User: A tryptophan sits in a loop where this helical minibinder meets its target, a FUR family regulator from Myxococcota.

Target: MARNKAGQSAEELREQIRAAGLRATSPRIAVLHSLGRSRTPVSHAELAAELAPKGWDRATIYRNLIDLTNAGLVRRTDMGDHLWRFELRESTGAHAADEHPHFMCDTCGDVLCLPDESIEIKAARGAPRALRRKGLQIQIKGRCDRCVQA

Starting binder: PSPDEESIEFIEELIEMHREAVRRGEDVEADIYQVLELAAFIKDPEKRKYYLERTEELLREFKEMKRRQ

Co-folded model of the target and the binder:
Amino acid sequence: MARNKAGQSAEELREQIRAAGLRATSPRIAVLHSLGRSRTPVSHAELAAELAPKGWDRATIYRNLIDLTNAGLVRRTDMGDHLWRFELRESTGAHAADEHPHFMCDTCGDVLCLPDESIEIKAARGAPRALRRKGLQIQIKGRCDRCVQA
Amino acid sequence: PSPDEESIEFIEELIEMHREAVRRGEDVEADIYQVLELAAFIKDPEKRKYYLERTEELLREFKEMKRRQ
Repeated sequence: MARNKAGQSAEELREQIRAAGLRATSPRIAVLHSLGRSRTPVSHAELAAELAPKGWDRATIYRNLIDLTNAGLVRRTDMGDHLWRFELRESTGAHAADEHPHFMCDTCGDVLCLPDESIEIKAARGAPRALRRKGLQIQIKGRCDRCVQA
Repeated sequence: PSPDEESIEFIEELIEMHREAVRRGEDVEADIYQVLELAAFIKDPEKRKYYLERTEELLREFKEMKRRQ
């Protein structure tokens, strides 16, 4: 199994799974490896279709996504379209740092993970104090660069 | 391939868990749509129809709960 985007090998993924208190089964390793290769949060259906040639059914993939989410290795996000999307959680150990902004194109449906430093939110006078807290879920919707140029 | 029986057992667990969540007023709409997707892939057509109907009923119950809030 090739290293994923984060440079993780199968052995490193096994270690992460075991450290989270789970057995390091083949479908769990495959799920994490696939999420690590994706640049965007993916739905269960997309992941199940990608992994179907390996012989695991949709229920098995979804059960593993739930287990990995509960164990803190995967984050799920609802972009407001009634569809859970899944991505690796950062392995820094910082709980509040797990929240990063997402951009969703309302034309093509692409979802991008944005670095925290790419967006600055300034609370105007009178804005709720909640805007200054860490852990805000920030979702930006609009037309992506590709769809604007079309 | 995994037989329908394991997938059905899991789907039943999810339906019951989310029914309880609906009755507690929790927002589980995305979770219910996920269960619909799982039920749609049950191979046995009689069981597929049964679990799709049960899950659609749960979605209606959720939407009724949200309308009354």

What surrounds it?

Model: Besides Trp84, the target offers Tyr62, His44 and His82, the basic Arg58, Arg63 and Arg76, and the acidic Asp57. All structures and binding effects here are computed predictions, not experimental findings. Each round changes the best binder so far, called the reference.

User: In binder helix 2, Glu37 forms a salt bridge with target Arg58 and a hydrogen bond with target His44, while Phe41 rests against that arginine. Is binding worse or better with Glu37Arg and Phe41His?

Model: Far worse, by prediction, and no reliable pose emerges. The new arginine probably repels target Arg58, though the histidine may also contribute.

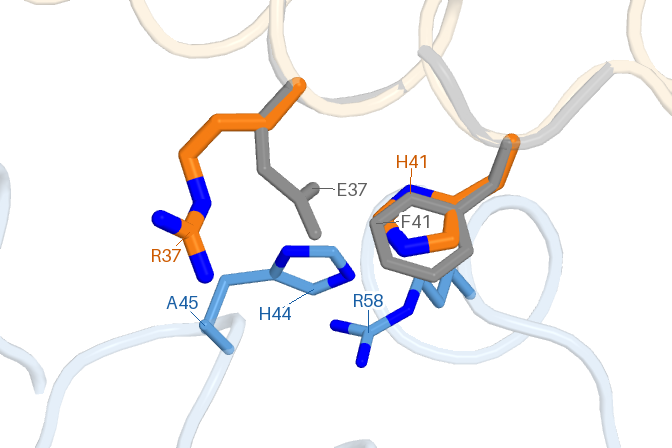
Glu37Arg and Phe41His overlaid on the reference pose, with old side chains gray, new ones orange, and target His44, Ala45 and Arg58 blue. In every panel, a dashed line is a polar contact in that particular model; the description keeps to bonds found in a majority of the models.

User: On the same helix, Gln34 hydrogen-bonds to target His44, Leu38 touches target Arg58, and both meet target Tyr62. Which way does binding move with Gln34Arg and Leu38Tyr?

Model: Sharply downward in the prediction, leaving the binder's placement uncertain. Two larger side chains may crowd target Tyr62.

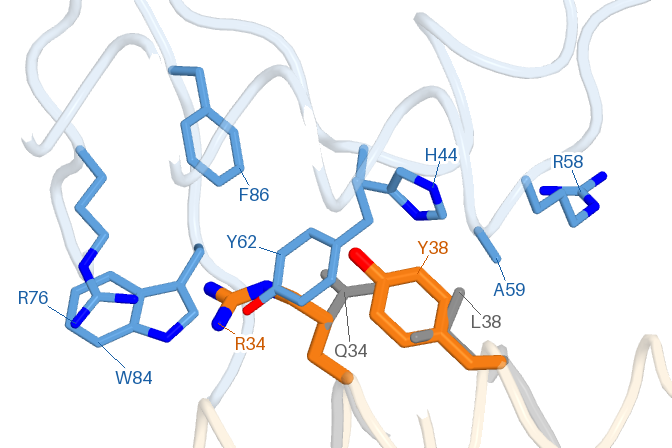
Gln34Arg and Leu38Tyr on the reference pose, near target His44, Arg58 and Tyr62.

User: Binder Phe10, in helix 1, lies against target Tyr62 and Arg63; binder Tyr50, in helix 3, has no lasting contact. Do Phe10Tyr and Tyr50Glu damage the interface?

Model: No, they are predicted to help greatly, and this becomes the reference. Tyr10 keeps the same partners, and Glu50 makes no steady contact either. The contacts don't explain the gain, and neither change can take sole credit.

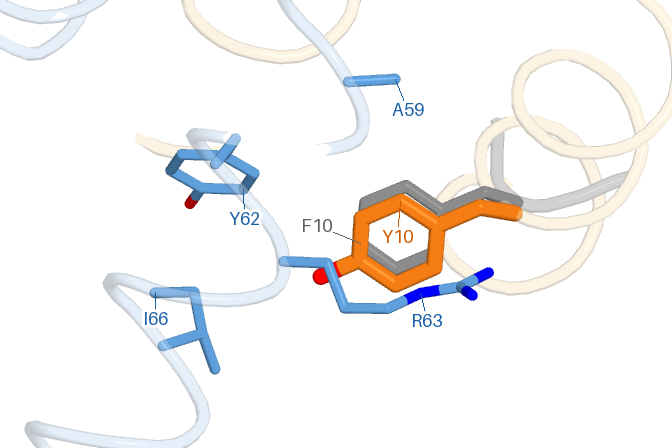
Phe10Tyr beside target Tyr62, Arg63 and Ile66.

User: Binder Glu29, in helix 2, touches target His82. With Glu29Arg, plus Phe41Ile beside target Arg58, is the binder stronger or weaker?

Model: Much weaker, as modelled, with no dependable pose. Added positive charge may suit this arginine-rich site poorly, or isoleucine may be a poor substitute for a flat ring.

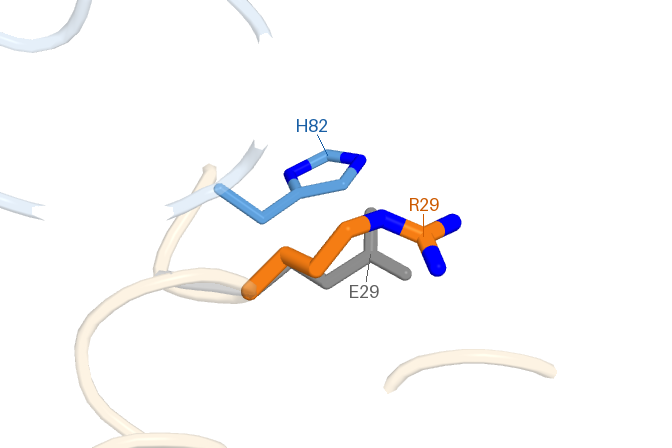
Glu29Arg on the reference pose, beside target His82.

User: Binder Ser7, in helix 1, hydrogen-bonds to target Asp57. Do Ser7Lys and Phe41Glu give better affinity than the reference?

Model: No, predicted affinity is far poorer, and the complex is unresolved. Both new charges look complementary to the target, but apparently cannot replace the small hydroxyl and the ring together.

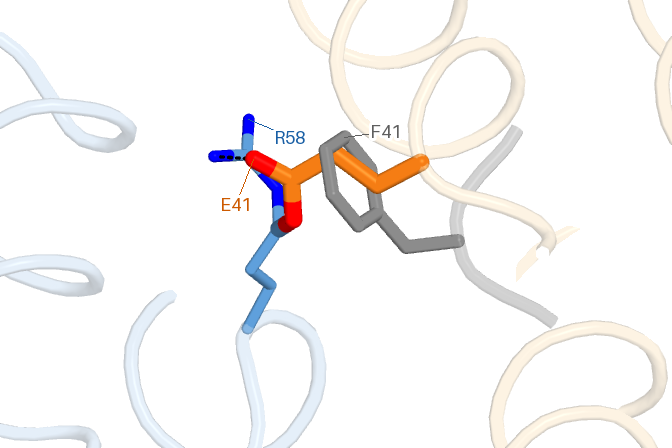
Phe41Glu beside target Arg58.

User: In binder helix 2, Ala30 touches target His82 and Trp84, while Asp31 hydrogen-bonds to that tryptophan and pairs with target Arg76. Is binding worse or better with Ala30Ile and Asp31Glu?

Model: Worse, the prediction says. Ile30 additionally reaches target Asp78 and Leu83, and Glu31 keeps the salt bridge. However, the hydrogen bond to target Trp84 disappears, as does binder Glu29's contact with target His82. The larger pair probably disturbs a close fit, so touching more residues need not help.

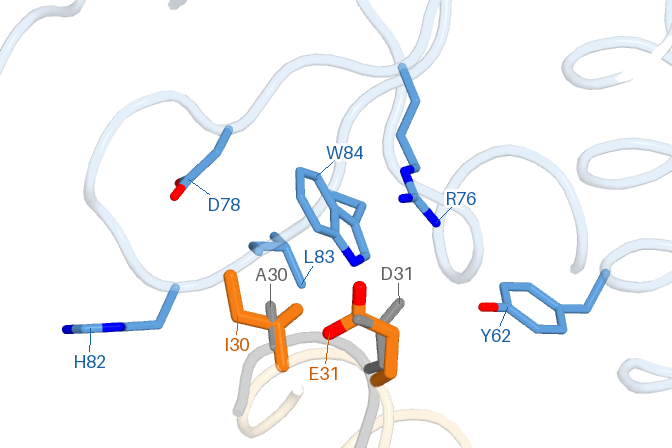
Ala30Ile and Asp31Glu among target Arg76, Asp78, His82, Leu83 and Trp84.

User: Binder Pro3, in the opening loop, grazes target Asp57. Where does binding go with Pro3Arg plus Tyr10Gln, which replaces the ring against target Tyr62 and Arg63?

Model: Steeply downward, as computed, without a credible pose. Glutamine may lack the broad surface those two residues need.

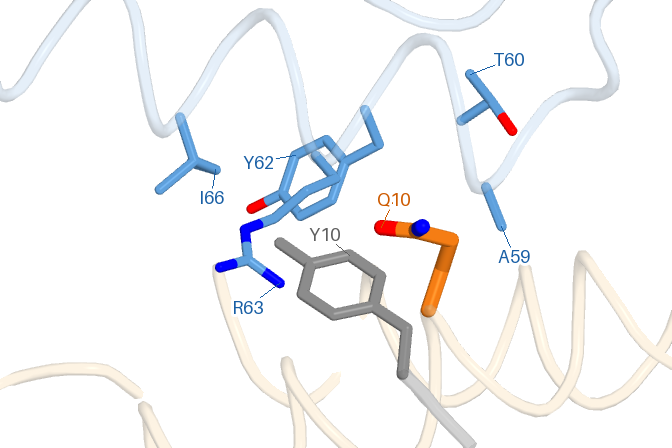
Tyr10Gln near target Tyr62 and Arg63.

User: Binder Asp4, in that loop, has no steady partner. Does Asp4Arg damage the interface when paired with Glu37Asp, at the salt bridge to target Arg58?

Model: Yes, binding is expected to suffer badly, and the contacts are uncertain. Aspartate keeps the charge but is one carbon shorter, so it may not reach. Asp4Arg could also be responsible.

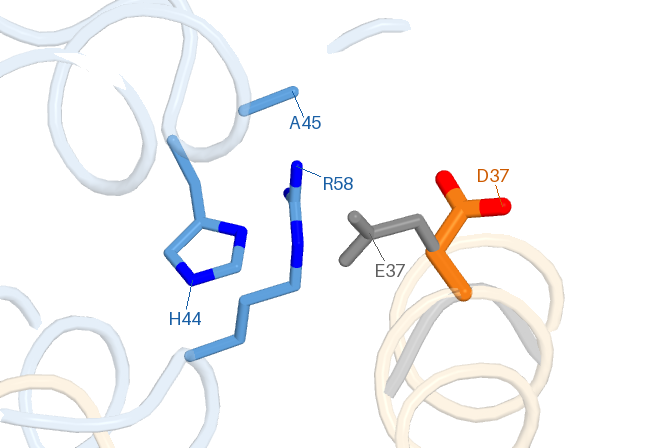
Glu37Asp on the reference pose, near target His44 and Arg58.

User: Would Pro3Ser, near target Asp57, and Glu37Tyr, at that same bridge, make a stronger or weaker binder?

Model: A far weaker one, by prediction, with no settled placement. Neutral tyrosine cannot form the salt bridge, which plausibly contributes.

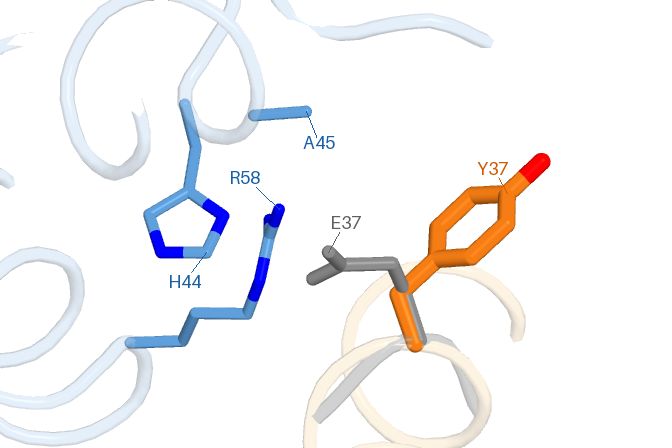
Glu37Tyr on the reference pose, near target His44 and Arg58.

User: Asp31Leu and Glu37Asp alter the partners of target Arg76 and Arg58. Does affinity beat the reference?

Model: No, computed affinity is much poorer, and no pose is trustworthy. Leucine offers neither charge nor side-chain hydrogen bonding, so with the other acid shortened, both bridges may fail.

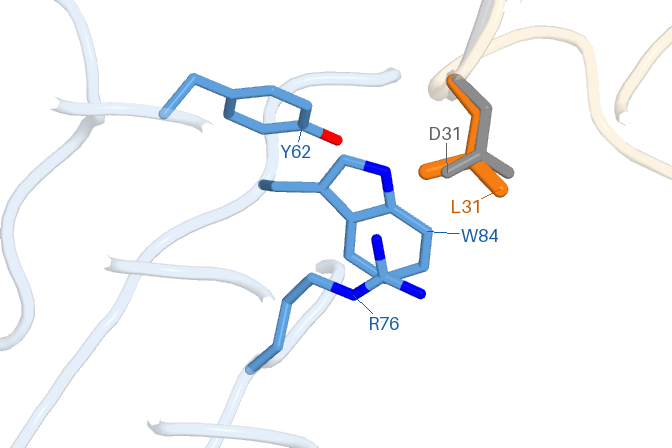
Asp31Leu on the reference pose, among target Tyr62, Arg76 and Trp84.

User: Is binding worse or better with Ser7Tyr and Tyr10Gln, where helix 1 meets target Asp57, Tyr62 and Arg63?

Model: Much worse in the model, with no clear docking. A ring at binder position 7 seemingly cannot make up for one removed at 10, and may itself be too bulky.

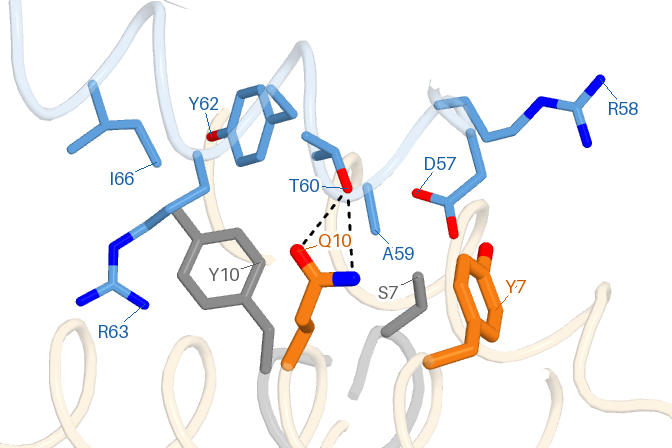
Ser7Tyr and Tyr10Gln near target Asp57, Tyr62 and Arg63.

User: Tyr10Phe restores the original ring beside target Tyr62, and Asp31Asn alters the partner of target Arg76 and Trp84. Which direction does binding take?

Model: Downward by a wide predicted margin, with the pose in doubt. Phenylalanine is compatible with the starting interface, so I suspect the lost charge at binder position 31, although the missing hydroxyl could matter too.

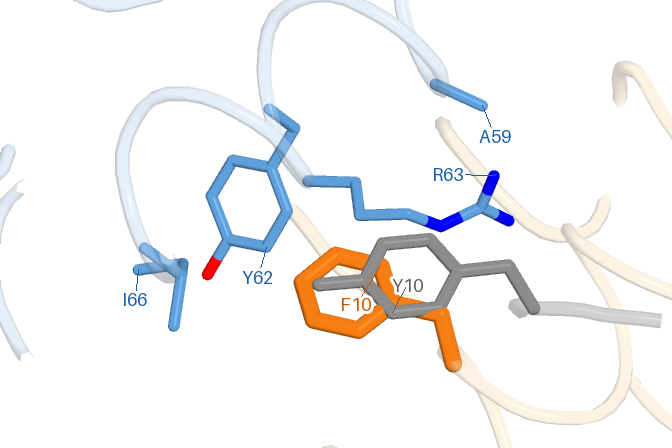
Tyr10Phe beside target Tyr62, Arg63 and Ile66.

User: Binder Tyr10 and Gln34 both touch target Tyr62. Do Tyr10Ala and Gln34Asp harm the interface?

Model: Yes, modelled binding suffers severely, and no convincing complex appears. Shrinking both side chains probably uncovers that tyrosine and may break the hydrogen bond to target His44.

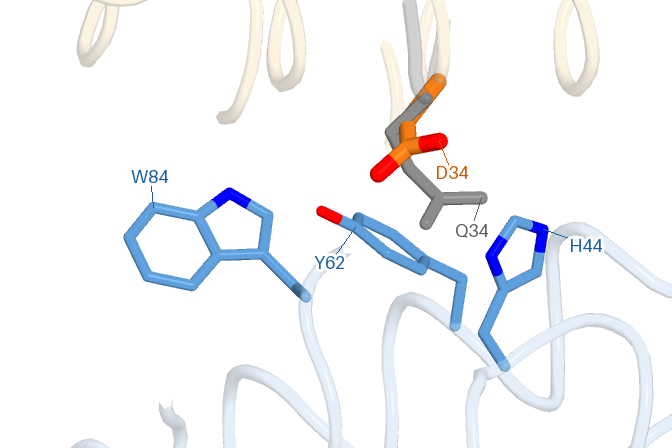
Gln34Asp among target His44, Tyr62 and Trp84.

User: Gln34Gly and Glu37Lys replace both hydrogen-bond partners of target His44. Stronger or weaker?

Model: Far weaker, as predicted, with no firm pose. Glycine removes the side chain and may loosen the helix, while lysine probably repels target Arg58.

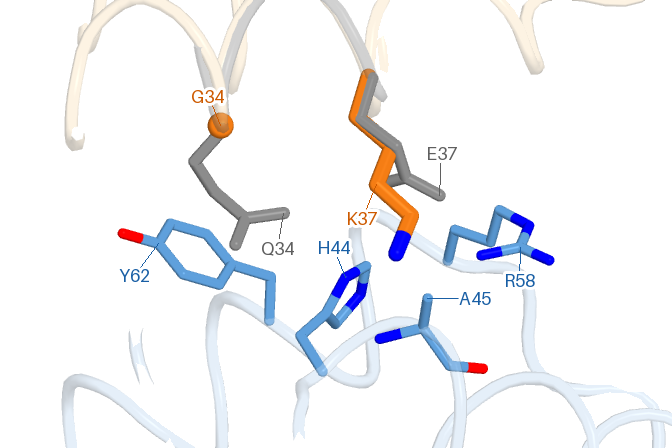
Gln34Gly and Glu37Lys on the reference pose, near target His44, Arg58 and Tyr62.

User: Binder Pro3 only brushes target Asp57, and binder Phe41 leans on target Arg58. Do Pro3Tyr and Phe41Tyr improve on the reference's affinity?

Model: Yes, predicted affinity is better, making this the new reference. Tyr3 lies along target Asp57, Arg58 and Ala59, while Tyr41 keeps the arginine contact. Binder Pro1 now also meets target Gly55, Trp56 and Asp57. The better-seated loop may explain the gain, but the two changes aren't separated.

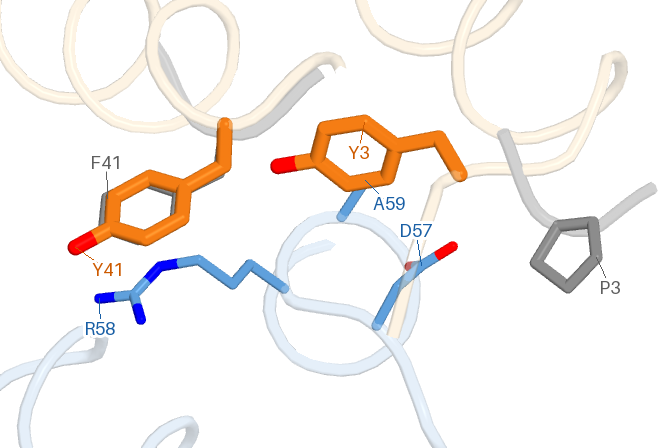
Pro3Tyr and Phe41Tyr beside target Asp57, Arg58 and Ala59.

User: In binder helix 1, Glu6 skims target Arg63, and Ser7 hydrogen-bonds to target Asp57. Is binding worse or better with Glu6Gln and Ser7Asn?

Model: Far worse, as computed, and the binder cannot be placed reliably. Asparagine may miss serine's hydrogen-bond geometry, and neutralizing Glu6 may reduce attraction to the target.

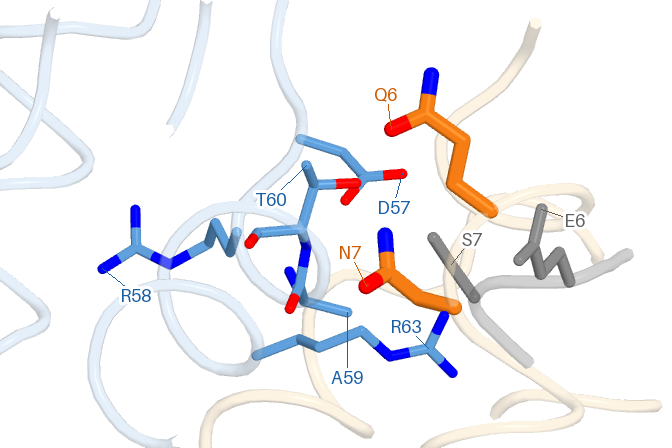
Glu6Gln and Ser7Asn on the reference pose, near target Asp57 and Arg63.

User: Binder Asp31 engages target Arg76 and Trp84, and binder Gln34 meets target His44 and Tyr62. Do Asp31Glu and Gln34Arg raise affinity?

Model: No, expected affinity is far poorer, with no well-defined pose. Both changes appear in earlier losing pairs, suggesting that longer side chains fit badly here, though neither is tested alone.

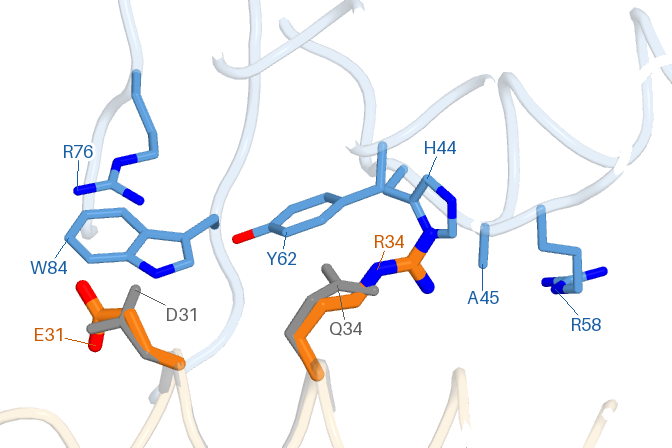
Asp31Glu and Gln34Arg on the reference pose, among target His44, Tyr62, Arg76 and Trp84.

User: Which design comes out best overall?

Model: The one carrying Pro3Tyr, Phe10Tyr, Phe41Tyr and Tyr50Glu. It is predicted to bind far better than the start, with a confidently modelled interface.

Final binder: PSYDEESIEYIEELIEMHREAVRRGEDVEADIYQVLELAAYIKDPEKRKEYLERTEELLREFKEMKRRQ

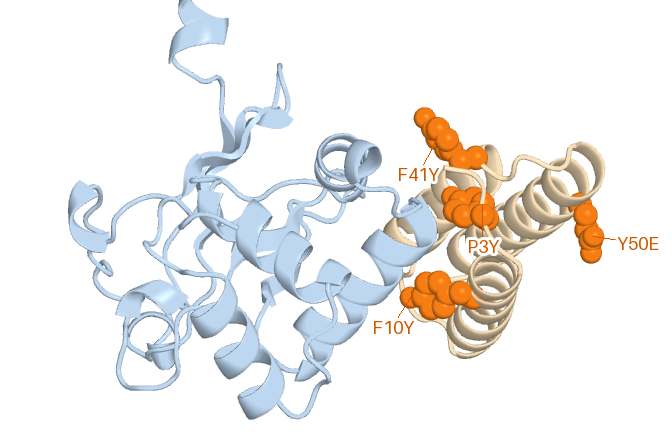
The final complex, with the target pale blue, the binder pale orange and side chains that differ from the start as orange spheres.

User: What does this target want from a binder?

Model: The predictions favor acids of the proper length, flanked by aromatic rings. Because changes come in pairs, each position's preference is an inference.

On binder helix 2, they favor Asp31 for target Arg76 and Trp84, Glu37 for target Arg58, and neutral Gln34 for target His44 and Tyr62. Small Ala30 fits against target His82 and Trp84, with Glu29 alongside. On helix 1, Ser7 offers a compact hydroxyl to target Asp57.

Around these polar contacts, binder Tyr10, Leu14 and Leu38 cover target Tyr62, while binder Tyr3 and Tyr41 lie against target Arg58. Both predicted gains include a phenylalanine-to-tyrosine swap that preserves an existing ring.

The predictions argue against removing the rings at binder positions 10 and 41, resizing or neutralizing the acids at 31 and 37, and replacing Ser7 or Gln34. They also discourage adding positive charge near this arginine-rich site: every variant that introduces arginine or lysine is predicted to bind far worse.